# Side-chain replacements in a minibinder against a DegV family protein

A protein surface that mixes aromatic and aliphatic side chains with polar groups poses a double problem: a binder must cover the greasy parts while compensating for any hydrogen bonds to water that it displaces. Here the surface belongs to a DegV family protein from Candidatus Nealsonbacteria bacterium CG_4_9_14_3_um_filter_37_29, and the binder has 86 residues. Every structure and binding effect below is computed, not measured.

Target sequence: MASAPEGLLAIRAGKLIREGKNLEEIVKTLENLREKAKLFGFLETTYWVEKIGRMSHWQGKAFGILKGLGVQPMIGIKKGKVSLTGFNFWTKDIFEALFHQLRHEAKKQKIRVGINYTDNIELAYRLKEKVEKELKTEVAFVSLVPPIVGANSGPGTLLAGCIPTD

Starting binder: EKIYRQVFNFNADEPVNVFFDEDTHSITIEQKNYTIIINVDTGDVTETGDGGDSPSSKKYKLDASKMTIKKISYKDGKLTIIYTEN

The predicted pose of the binder on its target:
């Protein structure tokens, strides 16, 4: 099983191969998409602190400013690095958190989405339906989280990945 | 040390969402029709849309070039930003 961004890249690679694109074209396209791929989710603090390493200067300022709001941080991956992507909520509802993050991304550009779940496939498909209907955005797959991510995620959680489309 | 306070009025009946934008180093705080964007590097604040219960209420961008944002808090529809002079 692959993380949502990796799954989205793999699906795009298969499409490019079926279209008859040459290897150089495929590699260039996938490398560009990988740089823009994002993953959002809630992970246990010990895991994401280890993966982030040091916060950037701007992330430290943002965290210090926002800690008074009492929101739970949302962790993301950009360009293969774990980073803070936002403090998405006045709400404790993971479903709403991910939906609003995806809406924010969809406002910037057209995207394609993949969804990972830990143990609640019904919740994952409800998110897919809402994203497709309200954001007019394709959800290419719903799948179990990769084992190492699942070991560091809470029960009943979701993660979402996106890449830009044409 | 002088402390300055700016208040933005959100609709207390709607959720407020907070996002990071890694590309611009900005914090976006928004409801459906009201958005506050804070540039973490410069301290600039941009307001768009209608806040609170007043449809014509608008807040102008705070010139924070000589100030540091210390804290943001939210209660009962009021977003409060605390600044100090650099």
């Amino acid at each position: 099983m692959a993380s949502a961004p990796e799954g989205l890249l793999a699906i795009r690679a298969g499409k490019l191969i079926r279209e008859g694109k040459n290897l150089e074209e495929i590699v260039k396209t996938l490398e560009n998409l990988r740089e823009k791929a994002k993953l959002f989710g809630f992970l246990e603090t010990t895991y994401w602190v280890e993966k982030i390493g040091r916060m950037s200067h701007w992330q430290g300022k943002a965290f210090g400013i926002l800690k008074g709001l009492g929101v739970q941080p949302m962790i993301g991956i950009k360009k293969g690095k774990v980073s803070l992507t936002g403090f998405n909520f006045w709400t404790k509802d993971i479903f709403e958190a991910l939906f609003h993050q995806l809406r924010h991304e969809a406002k910037k550009q057209k995207i394609r989405v993949g969804i990972n779940y830990t143990d609640n496939i019904e919740l994952a498909y409800r998110l897919k339906e809402k994203v497709e209907k309200e954001l007019k955005t394709e959800v290419a797959f719903v799948s179990l989280v990769p084992p190492i991510v699942g070991a560091n995620s809470g029960p009943g959680t979701l993660l979402a990945g996106c890449i830009p489309t044409d | 040390e002088k402390i300055y306070r700016q208040v933005f009025n959100f609709n207390a009946d709607e959720p407020v969402n907070v996002f990071f934008d890694e590309d611009t180093h900005s914090i976006t705080i928004e409801q459906k029709n009201y958005t506050i964007i804070i540039n973490v590097d410069t301290g600039d604040v941009t307001e768009t849309g209608d806040g609170g219960d007043s449809p014509s209420s608008k807040k102008y961008k705070l010139d924070a070039s000589k100030m540091t944002i210390k804290k943001i808090s939210y209660k009962d529809g009021k977003l409060t930003i605390i600044y100090t002079e650099n």

## Mutant 1: F19T

Binder Phe19, in strand 2, has no assignable contacts because the starting design cannot be placed reliably on the target. The predicted verdict on threonine is neutral for binding. The placement stays uncertain, and the starting design is retained.

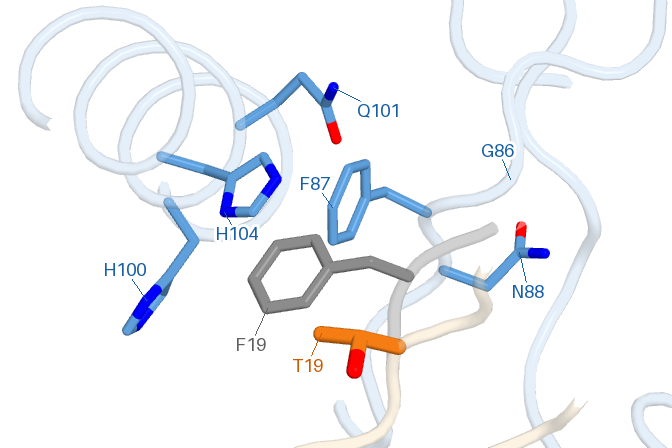
F19T is shown with the old side chain gray, the new one orange, and target residues including Phe87, His100 and His104 blue. Only one of the repeated predictions is pictured each time, with dashes for its possible hydrogen bonds; the text counts only contacts that most of the models share.

## Mutant 2: F20L

The binder's neighboring Phe20 likewise has no dependable contacts. In the calculation, F20L appears to boost binding, and it is carried forward. A defined pose emerges, with Leu20 against target Leu66, Leu84, Thr85 and Phe87 and its backbone hydrogen-bonded to that of Thr85. Leucine may fit where the larger ring hinders strand pairing.

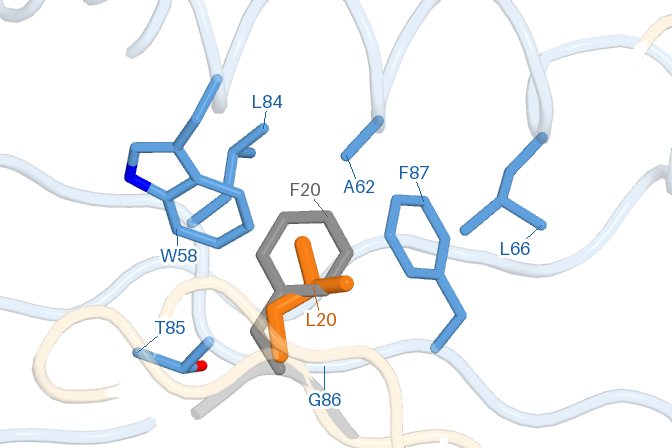
F20L is shown with target residues including Leu66, Leu84, Thr85 and Phe87.

## Mutant 3: T28S

Binder Thr28, in strand 3, rests against target His104. Serine leaves predicted binding on par with the best design so far and is not kept. Ser28 only grazes His104, and binder Glu30 loses its salt bridge to target Lys107, suggesting that neither interaction matters much.

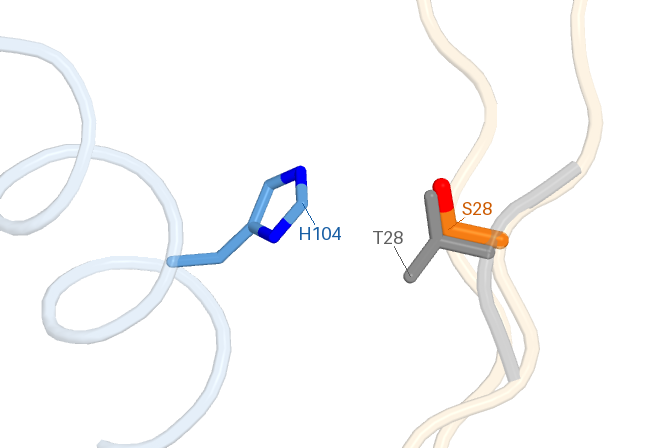
T28S is shown beside target His104.

## Mutant 4: N17T

Binder Asn17, in strand 2, lies against target His100. The computed verdict on threonine is neutral, so asparagine stays. The similarly sized Thr17 preserves that contact.

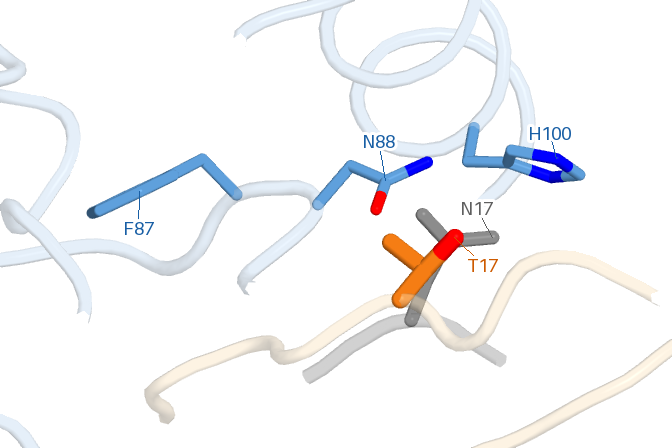
N17T is shown with target Phe87, Asn88 and His100.

## Mutant 5: E22V

Binder loop residue Glu22 hydrogen-bonds to target Trp58 and Gln59 and leans on the tryptophan. E22V appears neutral in the model and is set aside. Valine keeps the packing without the hydrogen bonds. Among several other shifts, a new salt bridge from binder Asp23 to target Lys38 may compensate.

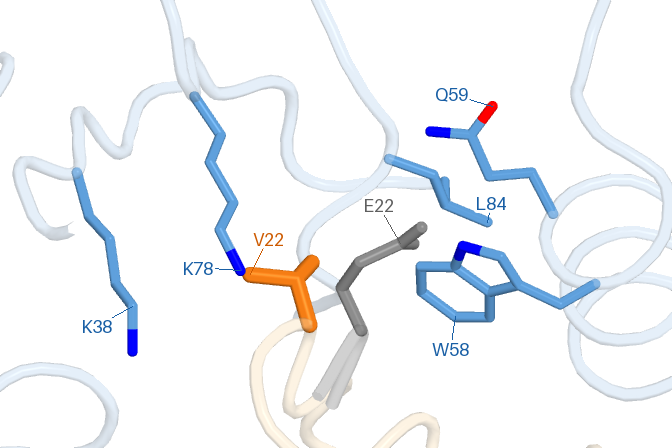
E22V is shown with target residues including Lys38, Trp58 and Gln59.

## Mutant 6: F19S

Binder Phe19 now contacts target His100, Gln101 and His104. Serine makes predicted binding far superior to that of the best design so far and is carried forward. Ser19 merely brushes target Thr85 and Gly86, but binder Pro15 reaches target His100, while binder Asn17 leaves His100 to touch target His104 and hydrogen-bond to Gln101.

Removing the ring plausibly lets these neighbors settle against the helix. Threonine's earlier neutrality may reflect a background that still has Phe20 and no defined pose.

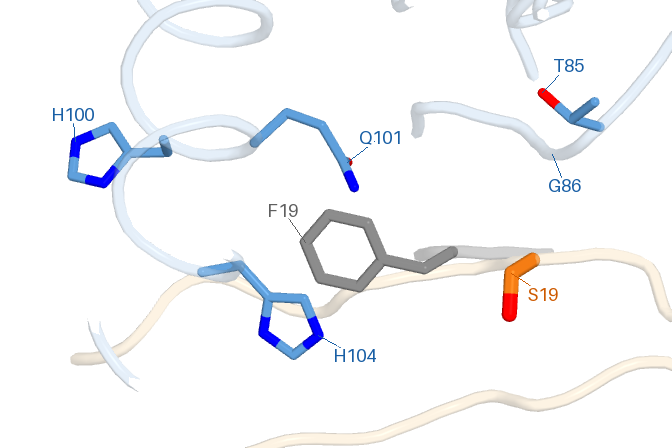
F19S is shown with target Thr85, Gly86, His100, Gln101 and His104.

## Mutant 7: P15I

Binder Pro15, in a loop, sits against target Trp90 and His100. The predicted verdict on isoleucine is strongly destabilizing for binding, so proline stays. The pose shifts, Ile15 meets target Phe89 instead, and binder Asn17 loses target Gln101 and His104. Proline's ring probably holds the loop in a suitable shape.

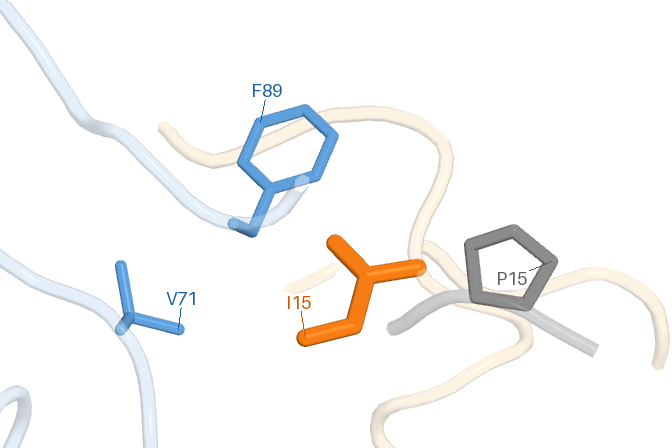
P15I is shown near target Val71 and Phe89, with the old binder overlaid on the new pose.

## Mutant 8: S73G

Binder Ser73, in strand 6, only skims target Leu69. By calculation, S73G appears neutral and is not adopted. Glycine makes the same marginal contact, so the hydroxyl seems dispensable.

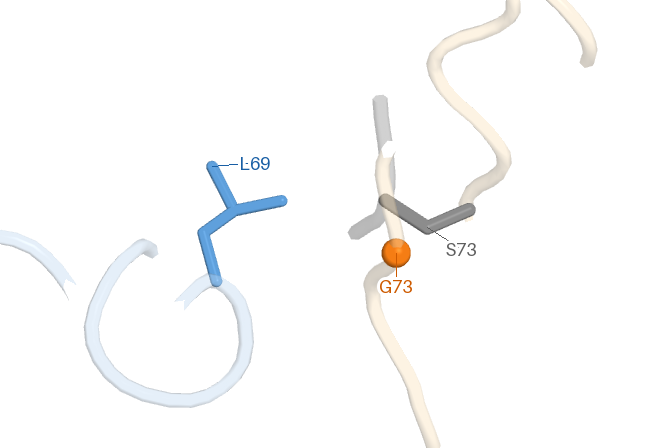
S73G is shown beside target Leu69.

## Mutant 9: P15T

Threonine replaces binder Pro15 at its contact with target Trp90 and His100. Expected binding is far inferior to that of the best design so far, and the replacement is dropped. Thr15 keeps only Trp90, and binder Asn17 loses target His104. Both replacements here forfeit the histidine contacts, again suggesting a role for proline's geometry.

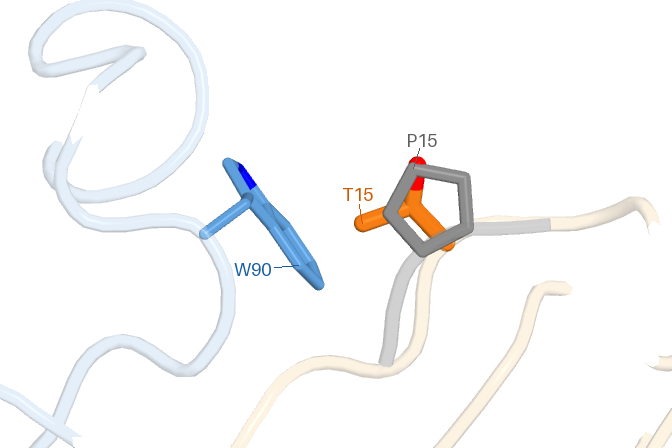
P15T is shown near target Trp90, with the old binder overlaid on the new pose.

## Mutant 10: L20A

Binder Leu20 touches target Trp58, Leu84, Thr85 and Phe87 and pairs with the Thr85 backbone. Alanine is computed to be strongly destabilizing for binding, so leucine stays. Ala20 retains only Trp58 and Phe87, the pairing disappears, and binder Val40 loses its hydrogen bond to target Lys61. Alanine seems too small for a space where phenylalanine may be too bulky.

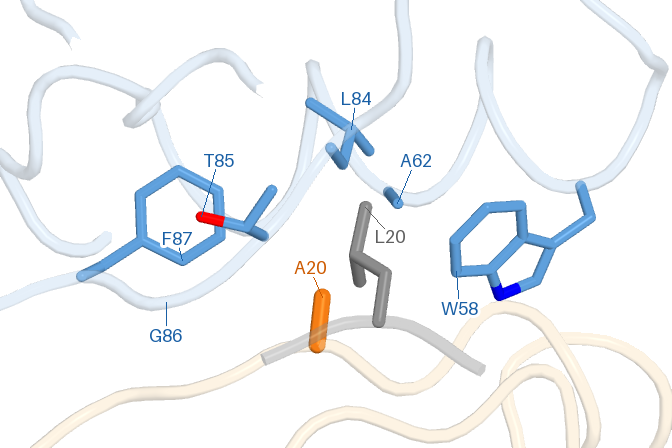
L20A is shown with target residues including Trp58, Leu84, Thr85 and Phe87.

## Mutant 11: V18S

Binder Val18, in strand 2, contacts target Phe87 and Phe89 and pairs with the Phe87 backbone. V18S appears to improve modelled binding and is carried forward. Ser18 keeps both contacts, apparently bonding to that backbone through its hydroxyl instead.

Binder Val16 gains packing and a backbone hydrogen bond with target Trp90, and binder Leu20 reaches target Phe63. The smaller side chain may permit a closer fit, outweighing contacts lost from binder Asn17 to target Gln101 and from binder Ile72 to target Leu66.

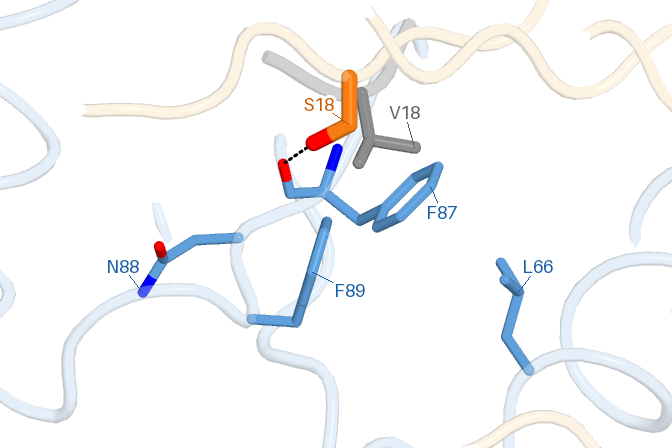
V18S is shown with target Leu66, Phe87, Asn88 and Phe89.

## Mutant 12: D21I

Binder Asp21, in strand 2, scarcely reaches target Trp58. With isoleucine, predicted binding matches the best design so far, which stands. Ile21 is equally peripheral, and renewed backbone pairing between binder Ser18 and target Phe87 brings no evident benefit.

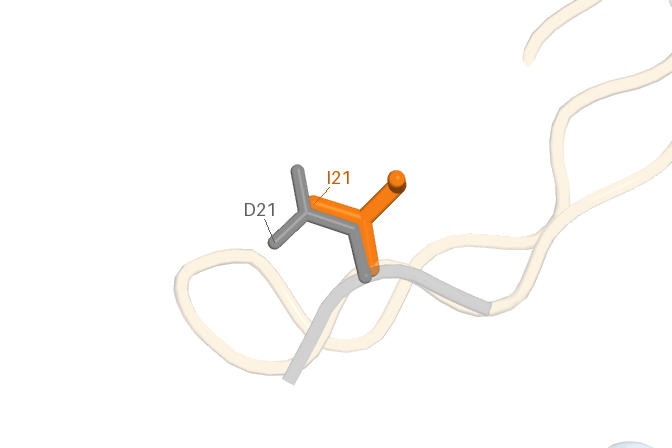
D21I is shown with no target residue close enough to draw.

## Mutant 13: Y60R

Binder loop residue Tyr60 makes no lasting target contact. The computed verdict on arginine is neutral, and tyrosine stays. Arg60 also fails to engage the target, which probably explains the indifference.

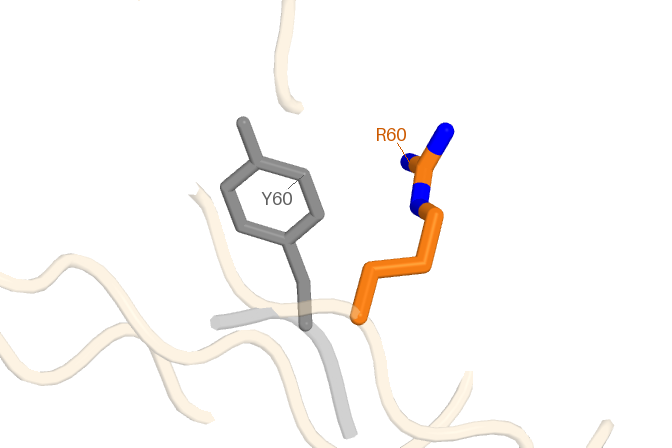
Y60R is shown without target residues, none being near enough.

## Mutant 14: S19P

Binder Ser19 lightly touches target Thr85, Gly86 and Phe87. S19P appears to compromise predicted binding and is discarded. Pro19 still grazes Thr85 and Gly86, but binder Ile27 loses target Phe87, binder Leu20 loses target Phe63, and nearby hydrogen bonds rearrange. Proline, rigid and lacking an amide hydrogen, probably distorts the strand.

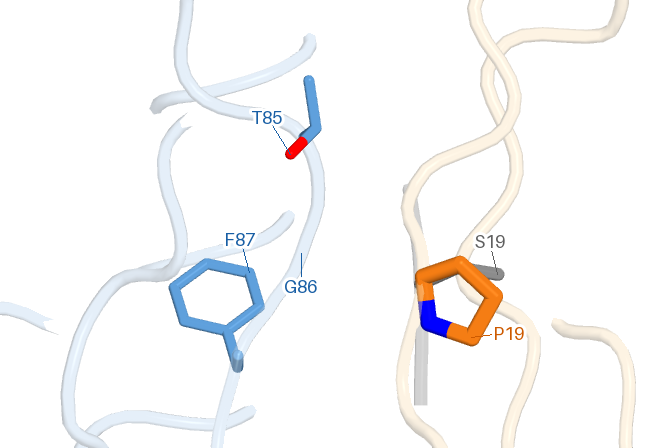
S19P is shown with target Thr85, Gly86 and Phe87.

## Mutant 15: Y74L

Binder Tyr74, in strand 6, lies against target Phe89. Leucine puts expected binding far below the best design so far and is rejected. Leu74 still touches Phe89, but binder Val16, Ser18 and Leu20 lose packing against target Trp90, Phe87 and Phe63, respectively. The tyrosine ring may brace the wider interface.

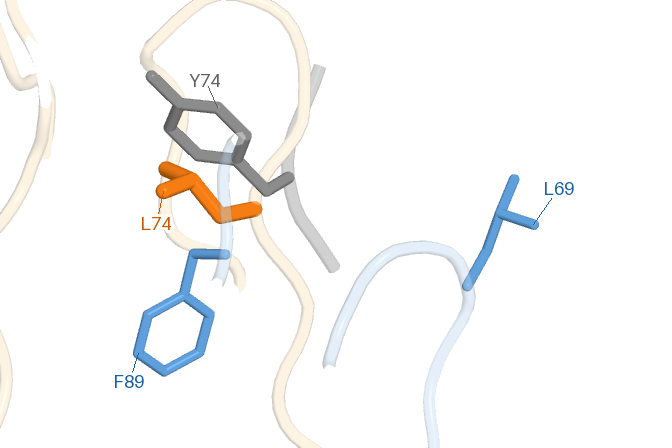
Y74L is shown with target Leu69 and Phe89.

## Mutant 16: L79F

Binder Leu79, in strand 7, just brushes target Leu69. The predicted verdict on phenylalanine is neutral, so leucine remains. Phe79 presses against target Leu69 and Phe89, but binder Ile72 loses its backbone hydrogen bond with Leu69, perhaps cancelling the gain.

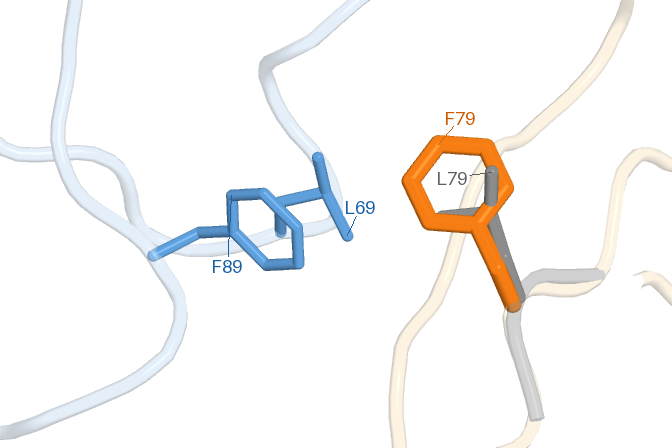
L79F is shown with target Leu69 and Phe89.

## Mutant 17: I72Q

Binder Ile72, in strand 6, covers target Ile65 and Leu69 and shares a backbone hydrogen bond with Leu69. In the model, I72Q appears to compromise binding severely and is not kept. Gln72 touches target Gly68 and Leu69 and bonds to the Ile65 backbone, but the Ile65 packing and original hydrogen bond vanish. A polar amide probably suits this greasy helix face poorly.

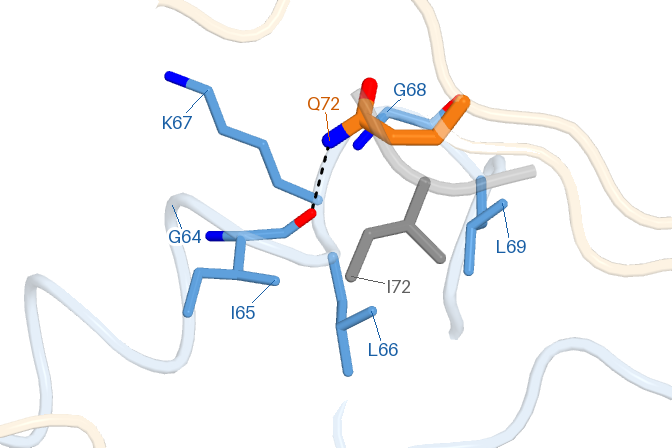
I72Q is shown with target residues including Ile65, Gly68 and Leu69.

## The resulting design and what the target wants

The best design overall combines F20L, F19S and V18S. It has a confidently modelled interface and is predicted to bind far better than the start.

Final binder: EKIYRQVFNFNADEPVNSSLDEDTHSITIEQKNYTIIINVDTGDVTETGDGGDSPSSKKYKLDASKMTIKKISYKDGKLTIIYTEN

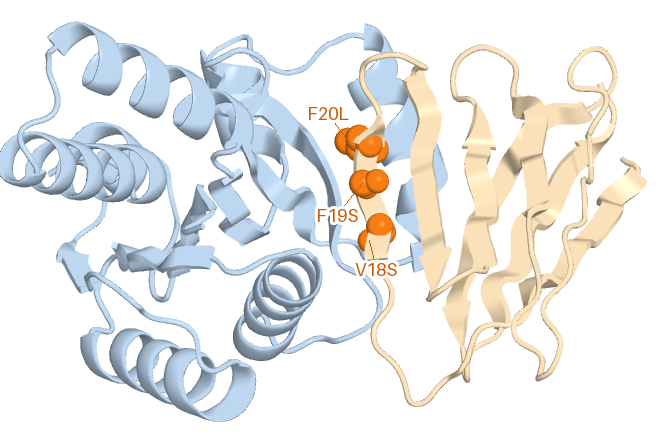
The final complex is shown with the target pale blue, the binder pale orange, and side chains that differ from the start as orange spheres.

The predictions favor a binder strand lying closely along target Thr85 to Phe87. On the binder, this means a medium-sized hydrophobic leucine at position 20 and small serines at 18 and 19. Around that strand, they favor binder Pro15 against target Trp90 and His100, aliphatic binder Ile72 against target Ile65 and Leu69, and aromatic binder Tyr74 against target Phe89. Binder Val16, His25, Ile27, Ile29 and Val40 also make contact, but their preferences are untested.

The predictions disfavor phenylalanine or proline at binder position 19, phenylalanine or alanine at 20, isoleucine or threonine at 15, glutamine at 72 and leucine at 74. The replacements tried at 17, 21, 22, 28, 60, 73 and 79 change little. Extra contact at one residue does not guarantee better predicted binding, which here seems to depend on how well each side chain lets its neighbors fit.